Interviewer: One arginine stands out on our target, a response regulator receiver protein from Desulfonatronospira, because side chains from two helices of the starting minibinder gather around it.

The target is MTTSQVLFISTEDHDEQVQNMLVDYGVQVTKISSMQELKEPETKGEYSIVFLDLDLPCVSNNSIYWLRKMTGQAWIIGLSSKRYHPELKESMRSDIFAVLGKPAHSRELQYCLHSLFDLQDG

The starting binder is DEREFLADFLIRQVLRVLYANLDDGDDEESEGEIKEAIERIFRLFAKFLSKEEIREIFEDEHKELSKKEPELARLFEYAFEALEKLN

Structure prediction before any mutation:
Amino acid sequence: MTTSQVLFISTEDHDEQVQNMLVDYGVQVTKISSMQELKEPETKGEYSIVFLDLDLPCVSNNSIYWLRKMTGQAWIIGLSSKRYHPELKESMRSDIFAVLGKPAHSRELQYCLHSLFDLQDG
Amino acid sequence: DEREFLADFLIRQVLRVLYANLDDGDDEESEGEIKEAIERIFRLFAKFLSKEEIREIFEDEHKELSKKEPELARLFEYAFEALEKLN
């Protein structure tokens, strides 16, 4: 079975709690500090989910569009200190699955992962 | 209360779409995409909430927002339209 690959794009260490929850869920996690690192052979590939720090200066509708192309159409879960993102309106309509606060609450993450990884019929 | 937590989480996901598009005006293409985004959110939460529970949550929120943020409350029509498409 294909192992779900999860990508983190963040420069902050407070993401450790989210990463620990993902490891407990049994997924493979890759962390990088910028979208440009996806060009490197060791990180290039398909991912099912991308956790993206929306506070990063490189984040824009265009860069999110490219991120999805580079990752094989991964769903993006944003991490953000803000509730209002007018500069990302195209991404909010088309590319971003959910936005979590900082720090991300474990129950919110569980709902997101349950929704994304529940590929088994009952 | 798990129901209240889930309602708050759902509201916040819909509001992030509405907030991002607050100044979008009368663009019909954007209107359709906004409704589709909200429909996706509702379908994901349909595993946990019935259509009637979702309607009740958003009717209550709409009343509160109409007092404080009438421009955002106006956009709730997108959410109610998306809800009517939910099976």
């Amino acid at each position: 079975m294909t192992t779900s690959q999860v990508l983190f794009i963040s420069t902050e260490d407070h993401d450790e709690q989210v990463q620990n929850m993902l490891v407990d869920y049994g997924v493979q996690v890759t962390k990088i500090s910028s979208m440009q690192e996806l060009k490197e052979p060791e990180t290039k590939g398909e991912y099912s989910i991308v956790f993206l720090d929306l506070d990063l200066p490189c984040v824009s509708n265009n860069s999110i569009y490219w991120l999805r192309k580079m990752t094989g159409q991964a769903w993006i879960i944003g991490l953000s200190s803000k509730r209002y993102h007018p500069e990302l309106k195209e991404s909010m309509r088309s590319d971003i699955f959910a936005v979590l606060g900082k720090p991300a609450h474990s129950r919110e993450l569980q709902y997101c992962l349950h929704s994304l990884f529940d590929l088994q019929d009952g | 209360d798990e129901r209240e937590f889930l309602a708050d989480f759902l509201i916040r996901q819909v509001l992030r779409v509405l907030y991002a598009n607050l100044d979008d005006g009368d663009d019909e293409e954007s209107e359709g995409e906004i409704k589709e985004a909200i429909e996706r959110i509702f379908r994901l939460f349909a595993k946990f909430l019935s259509k009637e529970e979702i309607r009740e949550i958003f009717e209550d929120e709409h009343k509160e927002l109409s007092k404080k943020e009438p421009e955002l409350a106006r956009l709730f029509e997108y959410a109610f339209e998306a809800l009517e498409k939910l099976n």

Designer: That is the target's R93. Every residue we discuss from position 75 upward is the target's, and the lower ones are the binder's. All the structures and binding outcomes here are computed, not measured.

Interviewer: Take R16P/E33K/R40F/F48T. R16 lies against M92, A98 and V99, E33 forms a salt bridge with R93, R40 hydrogen-bonds to R93's backbone, and F48 touches Y111 and H114. Should this variant bind worse than the starting baseline?

Designer: Yes, far worse by prediction, with no reliable pose. Proline could disrupt the first helix and lysine could repel R93, but their effects can't be separated.

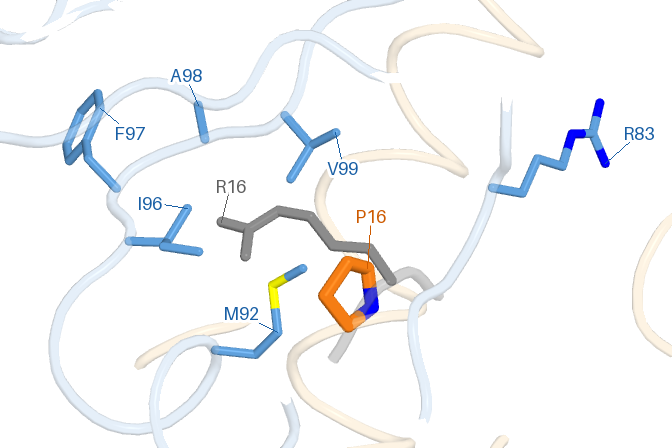
R16P near M92, A98 and V99, with the old side chain gray, the new one orange and target residues blue. The close-ups each come from a single predicted structure, whose polar contacts are dashed; the text goes by what most predictions agree on, which may be fewer bonds.

Interviewer: In F9W/Q13H/E33L/I34L, F9 rests on L100, E108 and Y111, Q13 hydrogen-bonds to V99's backbone, and E33 and I34 flank R93. Is the variant beneficial?

Designer: No, it is predicted to be very detrimental, and its placement is uncertain. Tryptophan may crowd F9's site, and leucine cannot keep E33's salt bridge.

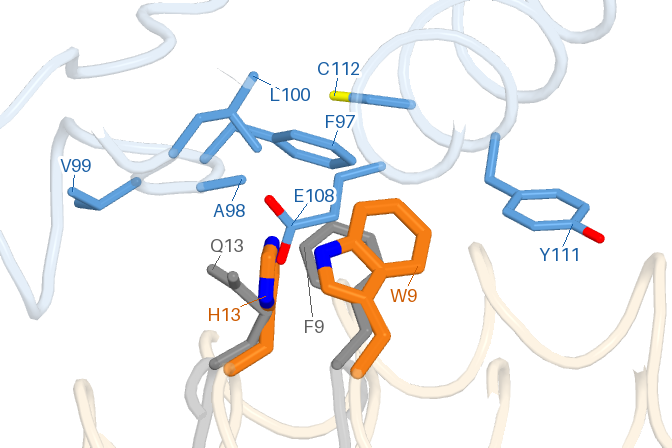
F9W and Q13H beside V99, L100, E108 and Y111.

Interviewer: F9Y/I34Q changes that same ring and the isoleucine against R93. Which way does affinity move?

Designer: Sharply downward in the prediction, with no trustworthy pose. Both mutations add polar groups, which may be costly to bury.

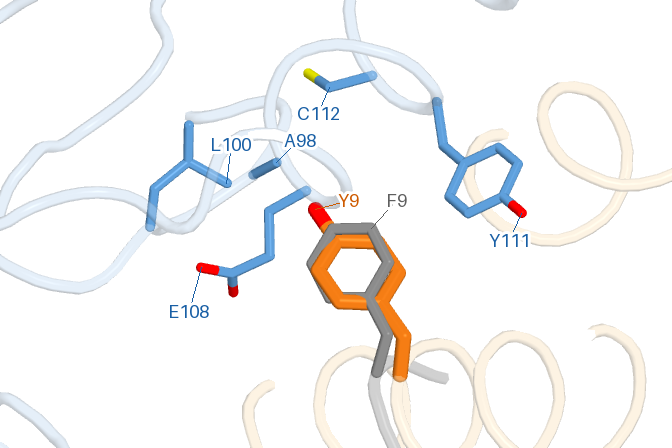
F9Y with L100, E108, Y111 and C112.

Interviewer: R16A/L22F/E33K/R40I replaces R16, which hydrogen-bonds to F97's backbone, two of R93's partners, and a loop leucine with no lasting target contact. Verdict?

Designer: Strongly detrimental, as modelled, and no convincing complex forms. Losing several polar anchors together is a plausible cause.

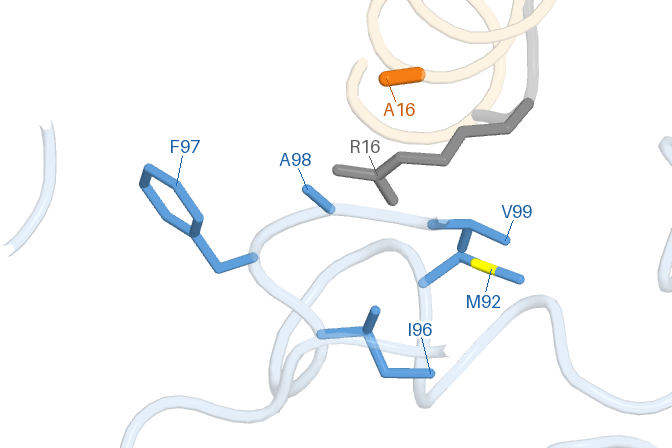
R16A beside M92, F97, A98 and V99.

Interviewer: What's the verdict on Q13S/E33N, at the hydrogen bond to V99 and the salt bridge to R93?

Designer: Unfavourable, with much weaker predicted binding and no dependable pose. Serine may be too short to reach V99, and asparagine lacks the charge that complements R93.

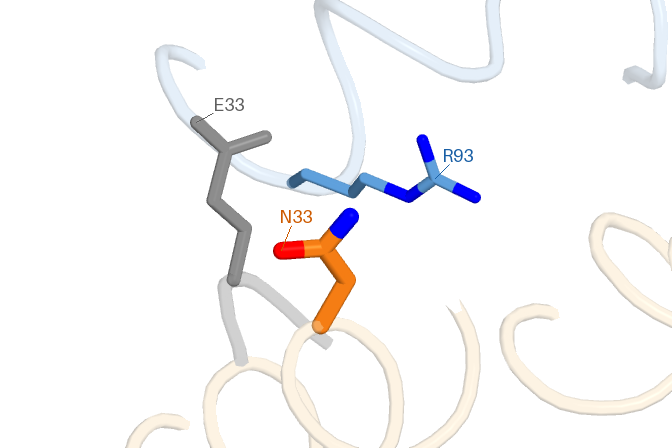
E33N next to R93.

Interviewer: F5M/Q13E/R16K/E33I alters Q13, R16 and E33 again, plus F5, which lies on R107, E108 and Y111. Any binding penalty?

Designer: A large predicted one, and the pose is unresolved. Every variant that changes E33 has fared badly, which suggests its charge matters, though it never changes alone.

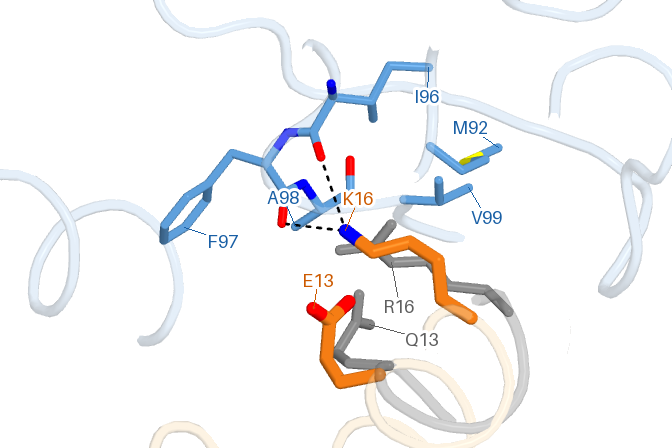
R16K and Q13E near M92, F97, A98 and V99.

Interviewer: S30I changes a serine in the second helix that only grazes R93. Should it bind worse than the baseline?

Designer: No, it is expected to bind better, and becomes the baseline. I30 settles against R93, probably covering the nonpolar stretch of that arginine while E33 pairs with its charged tip. Elsewhere, E2 gains packing with Y111, and L44 with W75.

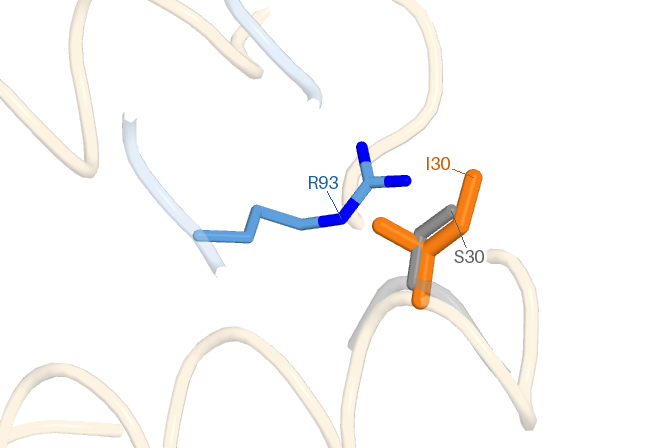
S30I beside R93.

Interviewer: Now F5E/L44T. F5 touches H105, R107, E108 and Y111, while L44 meets W75 and bonds to S115 through backbone. Is this beneficial?

Designer: No, it is predicted to be inconsequential, so the baseline stays. E5 forms a salt bridge with R107 and T44 touches F97 and S115, but E2 loses Y111 and D8 sits near the like-charged E108. Gains and losses may cancel.

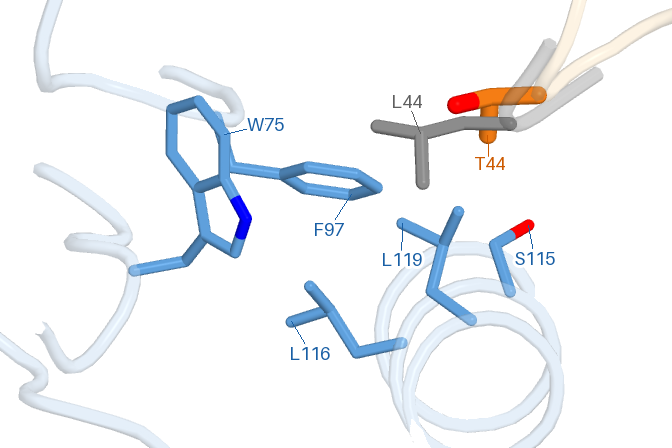
L44T among W75, F97 and S115.

Interviewer: With R16Y/Y19R, R16 starts out bonded to the backbone of I96 and F97, and Y19 leans on Y84. Where does affinity go?

Designer: Neither direction; predicted affinity is about unchanged. Y16 hydrogen-bonds to K82's backbone and contacts R83, M92 and V99, apparently trading one anchor for another. R19 keeps Y84 but lies near the positive R83.

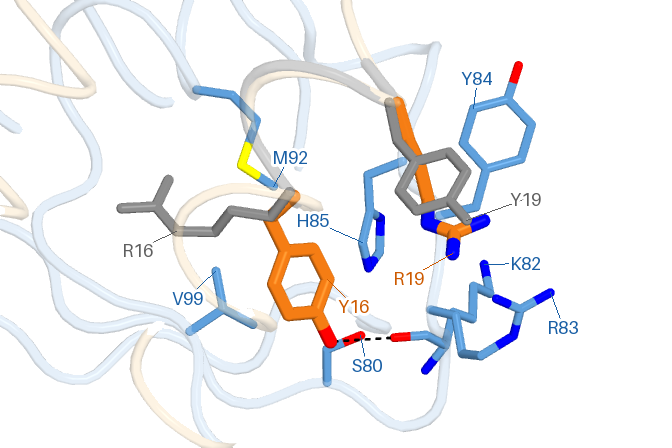
R16Y and Y19R with K82, R83, Y84, M92 and V99.

Interviewer: R16Y/E36K pairs the same replacement of R16 with a mutation at E36, which makes no regular target contact. Verdict?

Designer: Neutral, as computed, so neither is kept. Y16 again reaches K82's backbone, perhaps making up for the arginine's bonds, and K36 stays clear of the target.

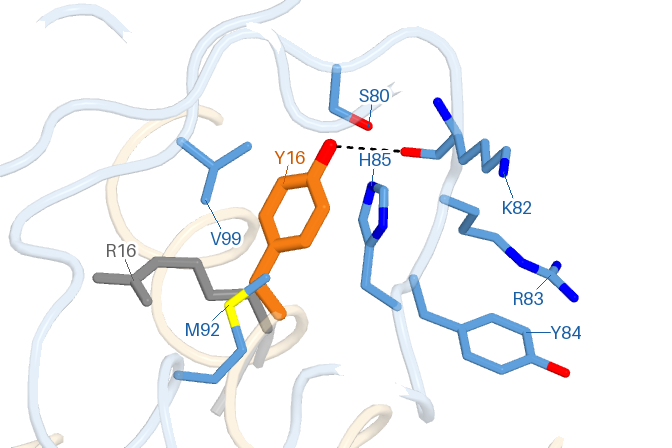
R16Y with K82, R83, Y84, M92 and V99.

Interviewer: In F5V/E39K/F48W/F58L, F5 covers the patch around R107, F48 touches Y111, H114 and S115, and E39 and F58 are off the interface. What's the verdict?

Designer: Favourable: predicted binding improves, and all four carry forward. V5 only brushes H105, R107 and Y111, W48 keeps the phenylalanine's partners, and K39 and L58 remain uninvolved. The larger ring might fit better, but the contacts don't explain the gain or single out a mutation.

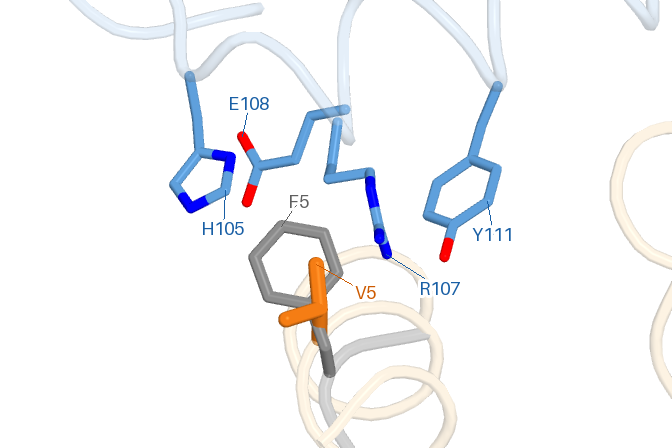
F5V near H105, R107, E108 and Y111.

Interviewer: F9E replaces the ring lying on L100, E108, Y111 and C112. Any penalty?

Designer: Yes, a heavy one in the model. E9 retains only E108, placing two negative charges together. Repulsion and lost hydrophobic packing probably both contribute. Since the tryptophan and tyrosine variants also fared badly, this site may be particular about shape and polarity.

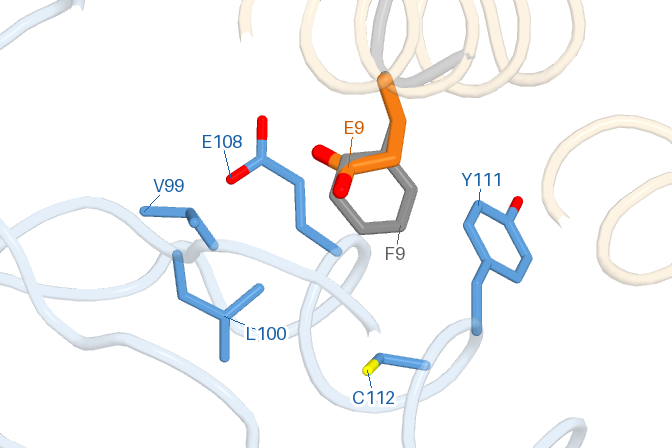
F9E among L100, E108, Y111 and C112.

Interviewer: Consider E2D/R16Y/A20V/R40Y. E2 binds R107 and Y111, R16 the backbone of I96 and F97, and R40 that of R93, while A20 sits against K89 and M92. Should it bind worse?

Designer: Yes, far worse by prediction, without a credible pose. R16Y was tolerated before, so I suspect the others: aspartate shortens the reach, valine may crowd A20's spot, and tyrosine may not keep R40's bond.

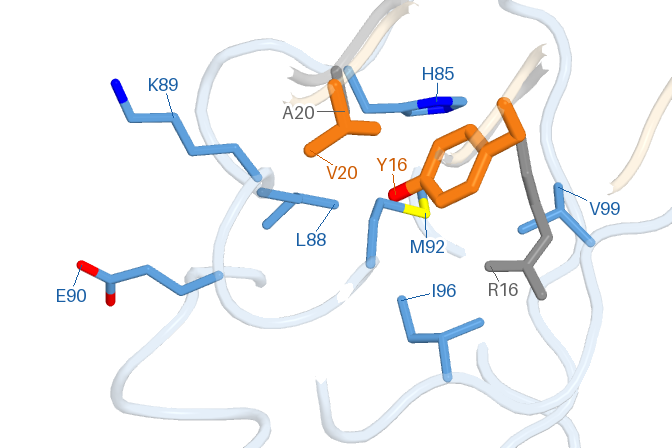
R16Y and A20V laid onto the baseline's pose, near K89, M92, I96 and V99.

Interviewer: For Y19R/L44M, Y19 rests on Y84, and L44 touches F97 and bonds to S115 through backbone. Is the pair beneficial?

Designer: Yes, it is predicted to help, and becomes the baseline. Flexible M44 fits against F97 and S115, and R40 gains contact with W75. R19 keeps Y84, still near R83's like charge. Methionine may suit this surface better, but neither mutation appears alone.

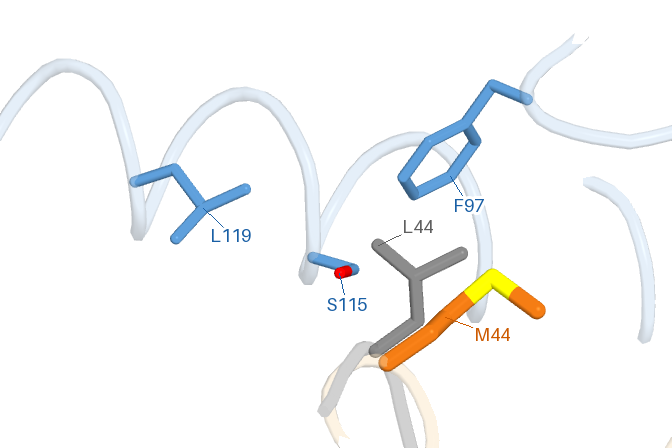
L44M beside F97, S115 and L119.

Interviewer: R16Y/L72V swaps R16, still bonded to I96 and F97, and a leucine in the fourth helix, away from the interface. Which way does affinity shift?

Designer: Neither way, the prediction says, so the baseline stands. Y16 bonds to K82's backbone and contacts R83, Y84, H85, M92 and V99, while V72 touches no target residue. Tyrosine seems an even trade here.

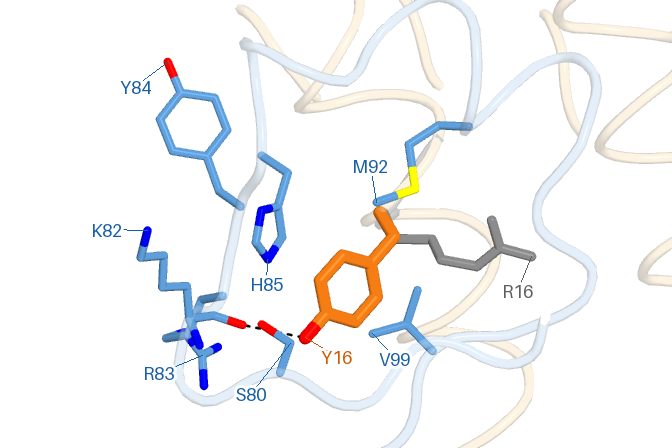
R16Y with K82, R83, Y84, H85, M92 and V99.

Interviewer: In D1K/L6F/I30V/R40F, D1 skims R107, L6 touches Y111, I30 lies on R93, and R40 meets W75 and R93's backbone. Verdict?

Designer: Very detrimental, as modelled. F6 and V30 keep their partners, and K1 has none. F40 contacts W75 and F97 but cannot make the arginine's hydrogen bond. That loss may matter, as all variants replacing R40 fare badly, though always with other mutations.

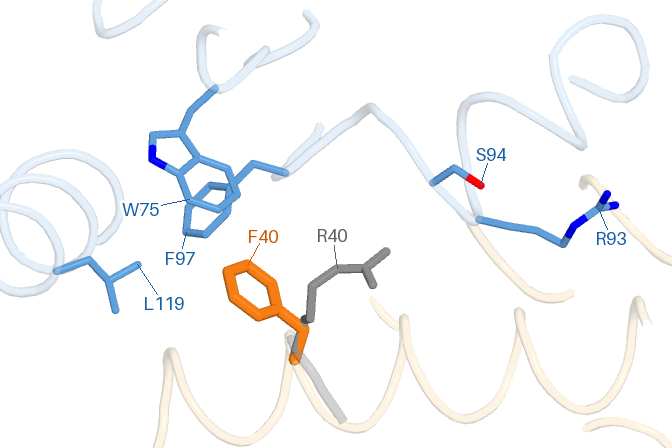
R40F among W75, R93 and F97.

Interviewer: In F9L/R12H/A20N/N21Q, F9 spans L100 to C112 and R12 pairs with E108. A20 touches K89 and M92, and N21 hydrogen-bonds to K89 and R93. What's the verdict?

Designer: Unfavourable, with much weaker binding expected. L9 loses L100 and C112, and H12 loses the salt bridge. Q21 keeps the hydrogen bonds and N20 adds one to H85's backbone, but that apparently cannot offset the losses around E108.

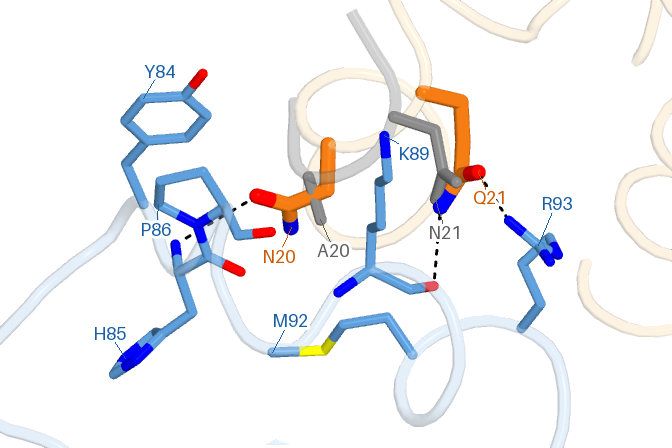
A20N and N21Q near H85, K89, M92 and R93.

Interviewer: E28K reverses a charge in the second helix, where E28 has no persistent target contact. Any penalty?

Designer: None predicted, and no bonus either, so it isn't kept. K28 also makes no contact, which probably explains the indifference.

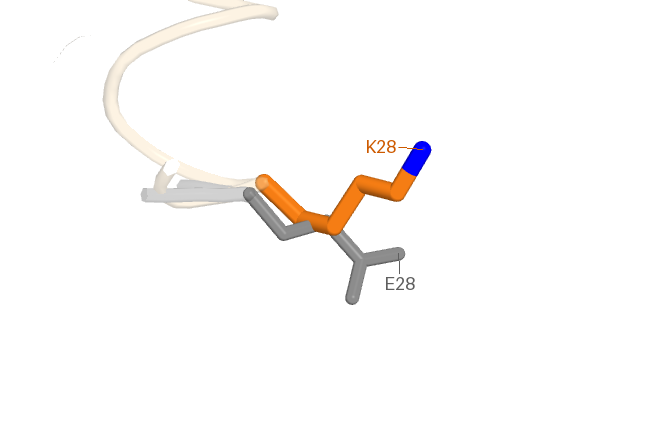
E28K, with no target residue close enough to draw.

Interviewer: Which design comes out best overall?

Designer: The one carrying F5V/Y19R/S30I/E39K/L44M/F48W/F58L. It is predicted to bind far better than the start, with a confidently modelled interface.

Its sequence is DEREVLADFLIRQVLRVLRANLDDGDDEEIEGEIKEAIKRIFRMFAKWLSKEEIREILEDEHKELSKKEPELARLFEYAFEALEKLN

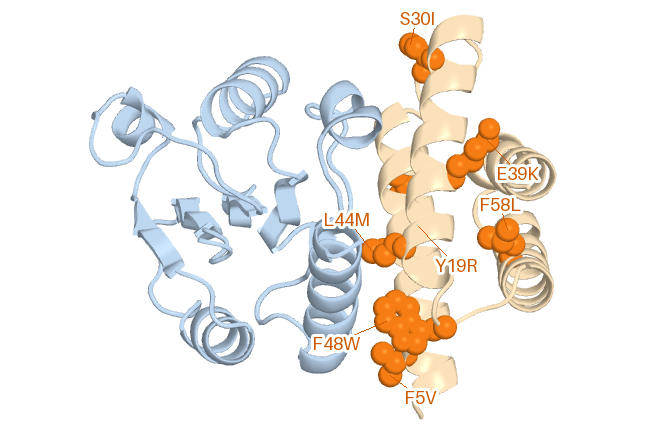
The whole final complex, with the target pale blue, the binder pale orange and side chains that differ from the start as orange spheres.

Interviewer: So what does this target want from a binder?

Designer: The predictions favor surrounding R93, with nonpolar I30, I34 and A37 against it, E33 opposite its charge, and hydrogen bonds from N21 and R40. They also favor phenylalanine at 9, over L100, Y111 and C112. Single mutations support I30 and F9, while the rest is inferred from combinations and contacts.

Along the first helix, the favored design keeps E2 for R107, R12 for E108, Q13 for V99's backbone and a small residue at 20. Position 16 takes arginine or tyrosine, both able to reach target backbone. Methionine at 44 and tryptophan at 48 suit the patch around F97, Y111 and H114, while position 5 needs no ring. The predictions argue against an acid at 9, against giving up E33's charge or R40's hydrogen bond, and against expecting much from a charge swap away from the interface.